# Side-chain swaps in a minibinder against a Halomonas DUF2513 protein

The target was a DUF2513 domain-containing protein from Halomonas.

Target sequence: MPRDNIADFNLCAGLIFSQTLAAFPNEIFLDKKAICEVLLNKELQEHKQDAYGQLYLDDSEHEEALKFVNGTGRWLVDEGYLRSRSQFHEPGAVTLTQNGFYILGTEALTSRGERLGRKLSENVEAGMWDAVREVTSDVLLAGIKLGWQELIKAPGSTS

Starting binder sequence: SLATRLISILASSPSARKEAEKAIKIIEKHGDDIDEYDQYLQQYLADMNVKPDELIAIVKEAIEEGDFDLLEDFLDDLDFFIEQEIRKAQ

All structures and binding outcomes were computed, and none was measured.

## The binder's third and fifth helices

Round 1 combined A46N, L70D and D77L and was predicted to impair binding severely. In the starting design, binder Ala46 lay against target His47 and Leu55, Leu70 against target Gln87, and Asp77 against target Phe29. The variant could not be placed reliably on the target, so its contacts were unknown and no single swap could be blamed. The starting design remained the parent, the design on which the next swaps were made.

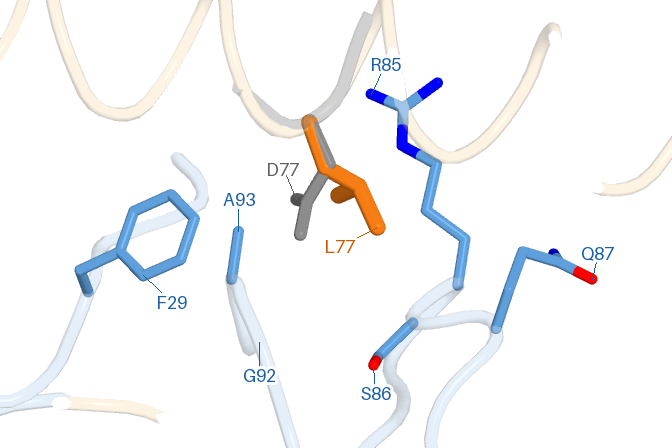
D77L overlaid on the parent's pose near target Phe29, Arg85 and Ala93, with the old side chain in gray, the new one in orange and target residues in blue. The close-ups each come from a single predicted structure, whose polar contacts are dashed; some don't hold up in repeat predictions, and the text doesn't count them.

With D47N, M48Q and L55F in round 2, predicted binding was essentially unchanged. Binder Asn47 traded the aspartate's salt bridge to target Lys32 for a hydrogen bond. Gln48 gave up the methionine's contacts with target Glu90 and Pro91 but hydrogen-bonded to Ser86, while binder Phe55 touched target Phe88 as the leucine had. Gains and losses may have cancelled, and the parent was kept.

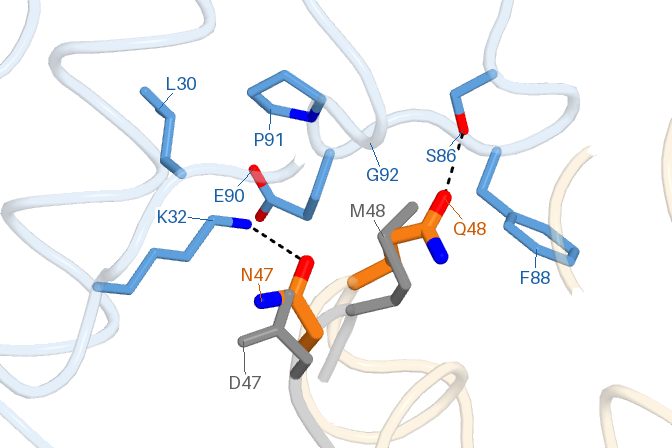
M48Q and D47N beside target Lys32, Ser86, Phe88 and Gly92.

Round 3 tested F74M alone, which was predicted to improve binding. The binder's phenylalanine had touched only target Phe88, whereas methionine reached Gln87 as well. A flexible nonpolar chain may have fitted this loop better than a rigid ring, even though a few contacts elsewhere lapsed. This variant became the parent.

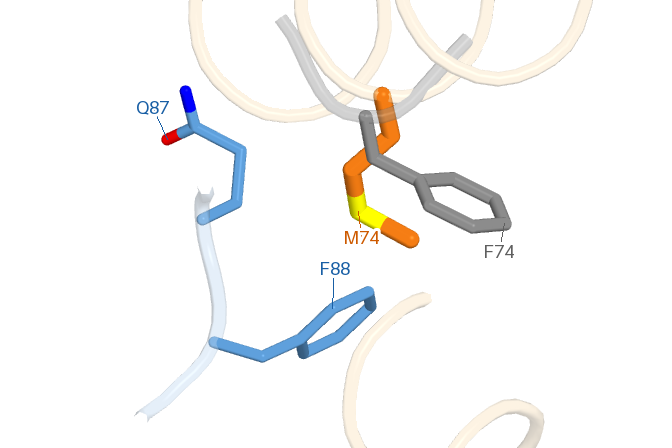
F74M next to target Gln87 and Phe88.

In round 4, P52K, I58T and M74F together were expected to reduce affinity sharply. Binder Lys52 only grazed target Gln54, against which the proline had rested, and Thr58 offered target Phe88 a smaller, more polar neighbor than isoleucine. Phe74 lost the contact with target Gln87. Undoing the previous swap probably explained part of the decline, and all three were discarded.

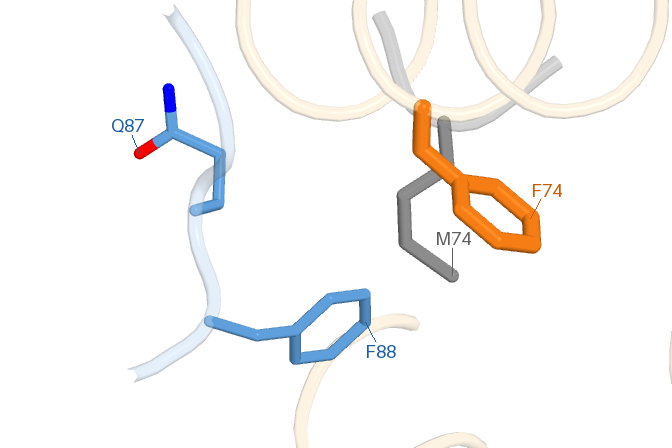
M74F with target Gln87 and Phe88.

## The target strand at Gly53 and the loop at Phe29

Q42K, D73S and F80W, in round 5, were predicted to be harmful. Binder Lys42 and Ser73 kept their predecessors' partners, target Gly53 and Leu55 for the former and Gln87 for the latter. Trp80 added a hydrogen bond to the backbone of target Glu27 but left Ala93, and binder Met74 lost target Phe88. Those nonpolar losses may have outweighed the new bond, and the parent stood.

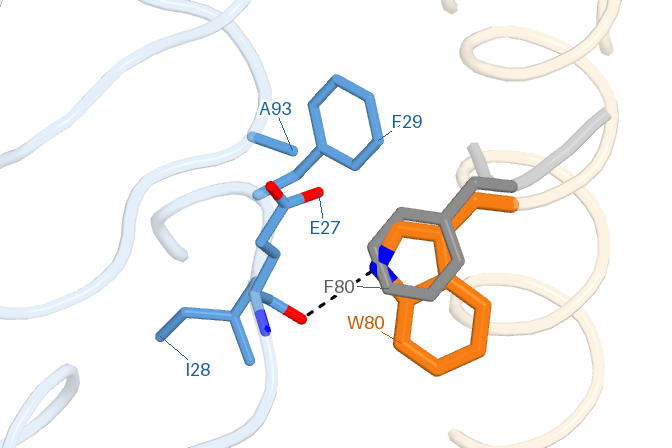
F80W near target Glu27, Ile28, Phe29 and Ala93.

Round 6 made the single swap Q42N, which was predicted to be harmless, with no clear benefit. The binder's glutamine had rested on target Gly53 and Leu55. The shorter amide stayed on Leu55 and hydrogen-bonded to the Gly53 backbone, apparently an even trade. It was not adopted in this round.

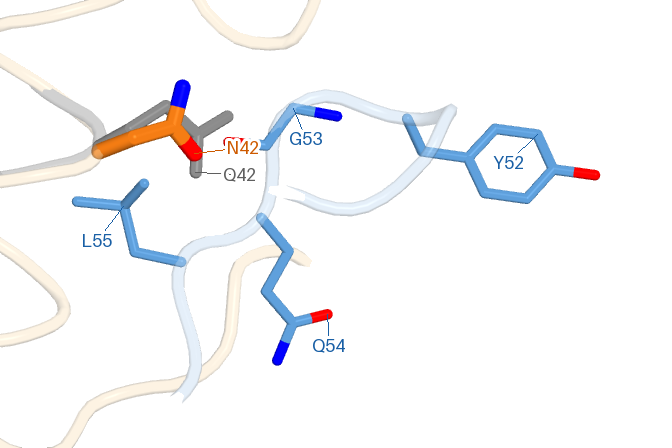
Q42N beside target Gly53, Gln54 and Leu55.

After K51I, F80Y and Q84E in round 7, predicted binding was greatly reduced. In the parent, binder Lys51 brushed target Gln54, Phe80 lay on target Glu27, Phe29 and Ala93, and Gln84 hydrogen-bonded to the Phe29 backbone. A charged glutamate could not donate that bond as an amide could, which was one possible cause. No dependable bound structure emerged to check this, and the swaps were dropped.

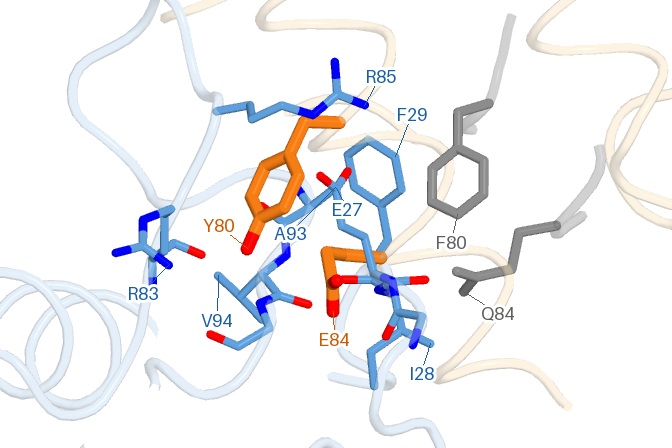
F80Y and Q84E overlaid on the parent's pose near target Glu27, Phe29 and Ala93.

Round 8 introduced Y44W, D73E and Q84K and was expected to reduce affinity. Binder Trp44 kept target Phe88 but lost Phe29, and Lys84 lacked the glutamine's bond to the Phe29 backbone. Glu73 reached target Ser86 and bonded to the Gln87 backbone, while binder Met48 slipped off target Pro91 and Gly92. A looser hold around Phe29 plausibly contributed, and the parent was retained.

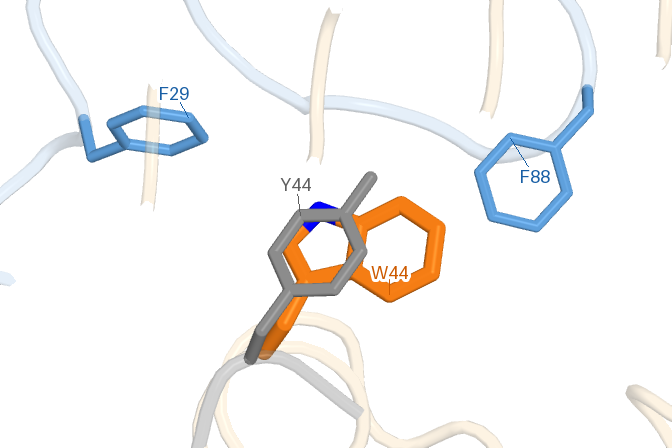
Y44W with target Phe29 and Phe88.

Q42E, the only swap in round 9, was predicted to impair binding. The binder's glutamate still touched target Leu55 but no longer Gly53. Since asparagine had been tolerated, this stretch of strand seemed to prefer a neutral amide to a carboxylate of similar size. Glutamine stayed in the parent.

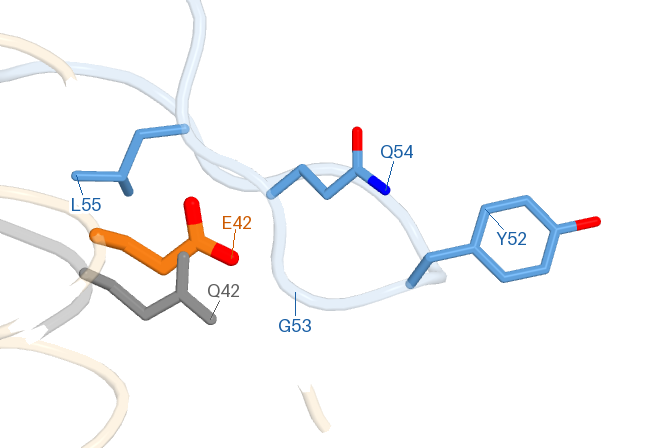
Q42E beside target Gly53, Gln54 and Leu55.

## The surface around target Phe29, Lys32 and Gln54

In round 10, D47Y was expected to enhance affinity. The binder's aspartate had formed a salt bridge with target Lys32. Tyrosine gave this up but kept the backbone hydrogen bond and packing there, spread onto target Phe29 and Gly92, and bonded to the Leu30 backbone. A broad ring with a polar tip apparently suited the site better than an exposed charge pair, and D47Y was carried forward.

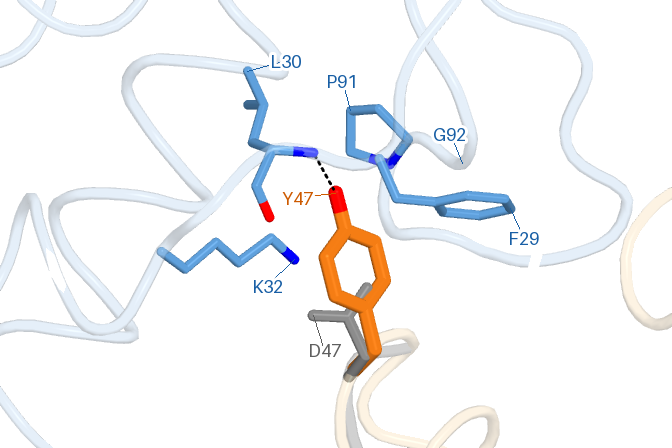
D47Y among target Phe29, Leu30, Lys32 and Gly92.

Round 11 brought together I9V, P52Q and F80L, a set predicted to be helpful. Binder position 9 had no persistent target contact before or after. Gln52 hydrogen-bonded to the backbone of target Tyr52 and, through its own backbone, to target Gln54, on which the proline had merely rested. Leu80 kept target Glu27 and Phe29 but released Ala93. Binder Asp77 now touched Phe29 and bonded to the Ala93 backbone, perhaps because the smaller leucine made room, and Asp73 bonded to target Gln87. The contributions could not be separated, and all three swaps entered the parent.

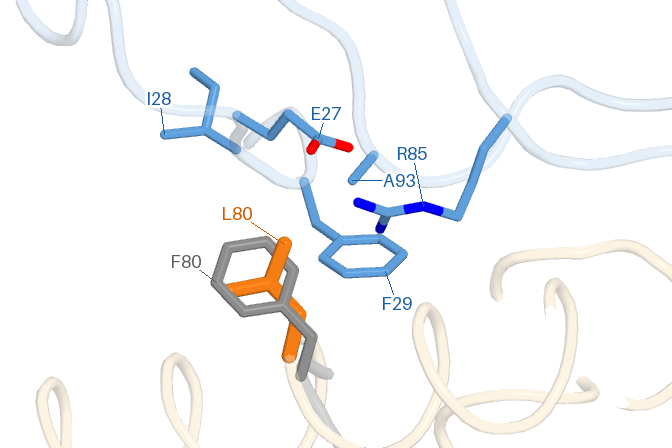
F80L near target Glu27, Phe29 and Ala93.

Predicted binding was improved in round 12, which combined Q42N, V50I and D67N. Binder Asn42 bonded to the target Gly53 backbone and left Leu55, while position 67 remained at the fringe of target Gln87. Ile50 settled against target Phe88, which the shorter valine had only skimmed, and binder Leu70 also reached that ring. Because Q42N alone had been neutral in an earlier parent, fuller burial of Phe88 was a plausible but untested explanation. The variant became the parent.

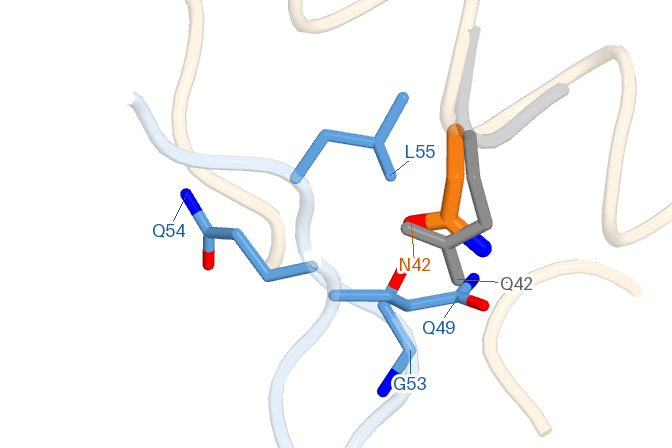
Q42N with target Gln49, Gly53, Gln54 and Leu55.

## The target loop at Phe88 and its flanking surfaces

Round 13 tried L70T, which was predicted to be harmful. The binder's leucine had covered target Gln87 and Phe88. Threonine still touched Phe88 and hydrogen-bonded to Gln87, and binder Asp77 gained a salt bridge with target Arg85. These polar additions apparently did not repay the lost nonpolar bulk, so leucine was kept.

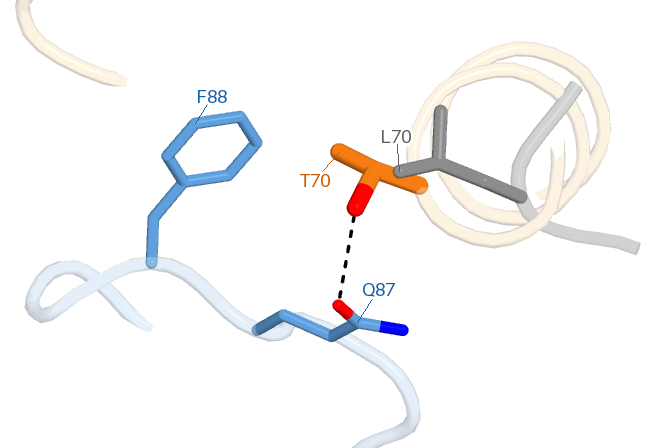
L70T next to target Gln87 and Phe88.

D73Q, D77Y and Q84V in round 14 were expected to reduce affinity drastically. In the parent, binder Asp73, Asp77 and Gln84 bonded to target Gln87, the Ala93 backbone and the Phe29 backbone, respectively. Valine could form no side-chain hydrogen bond, and tyrosine was much bulkier than aspartate, but the modelled complex was too uncertain to show what mattered. None was retained.

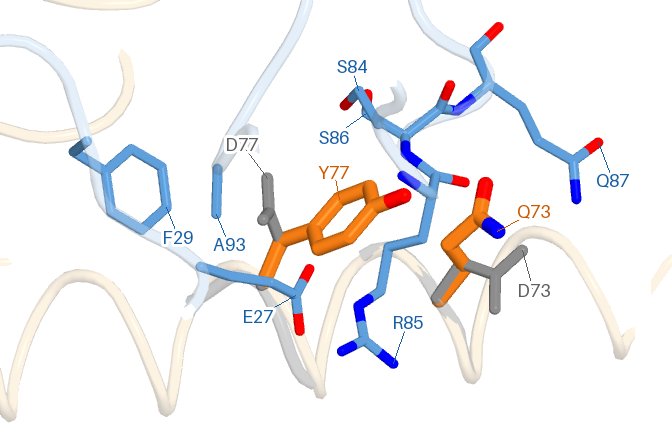
D77Y and D73Q overlaid on the parent's pose near target Phe29, Arg85, Gln87 and Ala93.

With A46I in round 15, predicted binding was reduced. Isoleucine added target His47 to the alanine's contact with target Leu55. However, binder Asn42 no longer lay against target Gly53, and binder Gln52 lost its bond to target Tyr52. The branched side chain may have wedged the surfaces apart, and alanine stayed.

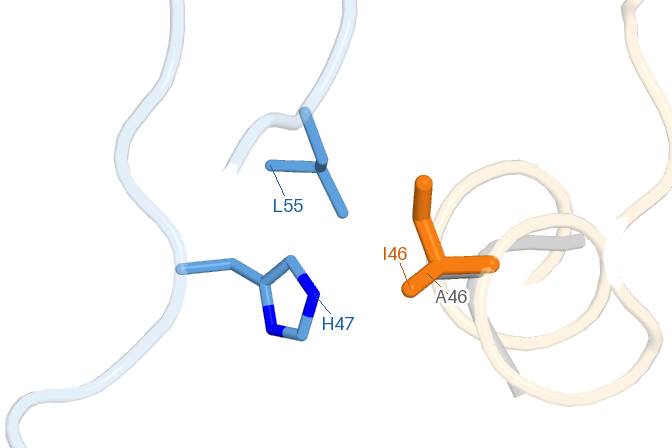
A46I beside target His47 and Leu55.

Round 16 tested K51R and left predicted binding about the same. The binder's lysine had rested on target Gln54, which arginine hardly reached. That contact seemed to matter little when the positive charge was conserved, and the parent was unchanged.

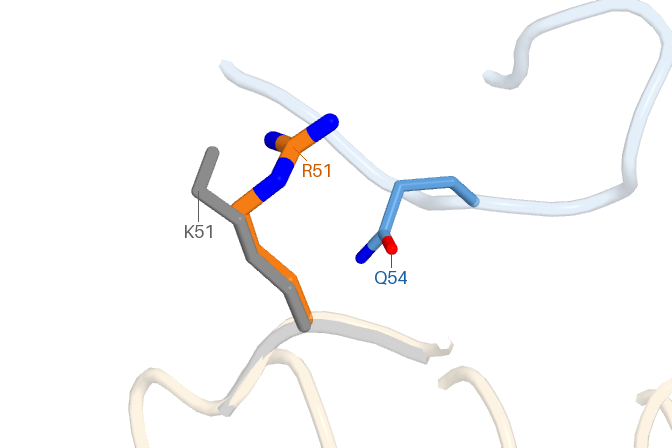
K51R near target Gln54.

In round 17, Q43I, Y47E and F81T were predicted to impair binding heavily. Binder Ile43 touched target Leu55 as the glutamine had. Glu47 restored a salt bridge to target Lys32 and still touched Phe29, but lost Gly92 and the backbone bonds with Leu30 and Lys32. Thr81 scarcely reached Phe29, and binder Asp73 and Asp77 lost their bonds to the target. Removing aromatic rings around Phe29 was a likely cause, consistent with round 10, and the set was discarded.

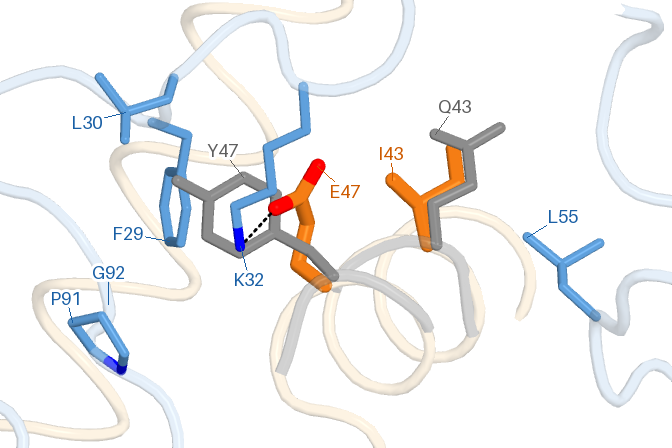
Y47E and Q43I with target Phe29, Leu30, Lys32, Leu55 and Gly92.

Round 18 combined Y44M, Y47I and N67S, which were expected to reduce affinity greatly. Both binder tyrosines had lain against target Phe29, whereas Asn67 was only loosely near target Gln87. Losing the rings and the Tyr47 hydroxyl may have been responsible, although no credible binding pose was obtained. The parent was kept.

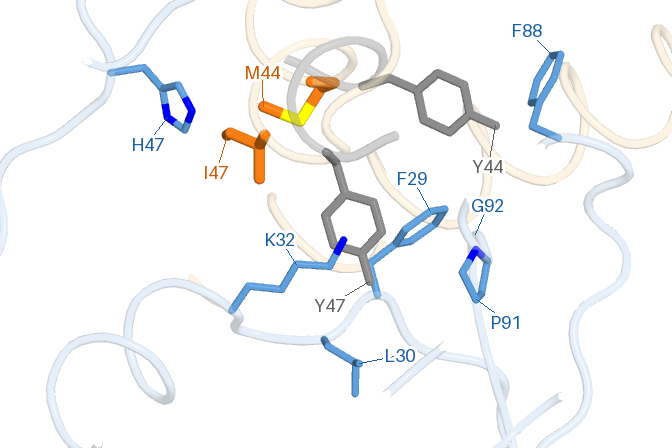
Y47I and Y44M overlaid on the parent's pose near target Phe29, Leu30, Lys32 and Phe88.

## The interface as a whole

The best design came from round 12 and carried I9V, Q42N, D47Y, V50I, P52Q, D67N, F74M and F80L. Its interface was modelled with confidence, and its predicted binding was greatly improved over the starting design.

Final binder sequence: SLATRLISVLASSPSARKEAEKAIKIIEKHGDDIDEYDQYLNQYLAYMNIKQDELIAIVKEAIEEGNFDLLEDMLDDLDLFIEQEIRKAQ

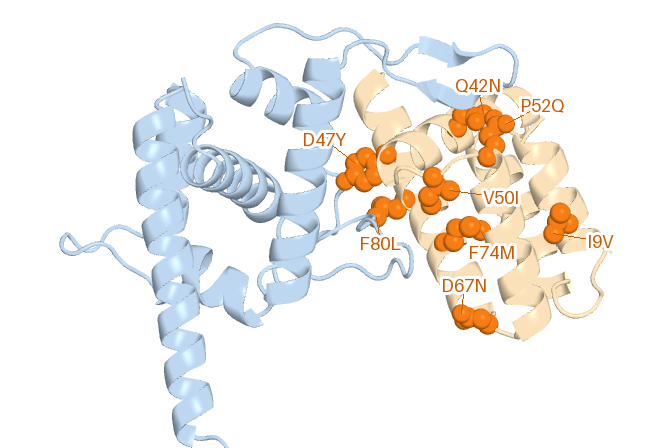
The whole final complex, with the target in pale blue, the binder in pale orange and side chains that differ from the start as orange spheres.

The predictions favored a binder that enclosed two target rings. Around target Phe29, the clearest preference was for tyrosine at binder position 47, which also reached target Leu30, Lys32 and Gly92. Aromatic Tyr44 and Phe81, Leu80, and hydrogen-bonding Asp77 and Gln84 completed that patch of the binder, though these were varied only in combination. Around target Phe88, the predictions favored nonpolar aliphatic side chains: binder Met74 and Leu70, each supported by a single swap, alongside Met48, Ile50 and Ile58. Along the target strand, they favored a small residue at binder position 46 and neutral amides at 42 and, less certainly, 52.

The predictions argued against glutamate at binder position 42, branched bulk at 46, threonine at 70 and phenylalanine at 74. Every set that replaced binder Gln84 or stripped aromatic rings from positions 44, 47 or 81 also fared worse. Overall, they favored close nonpolar packing edged by hydrogen bonds to the target backbone, and an added salt bridge did not make up for losing that packing.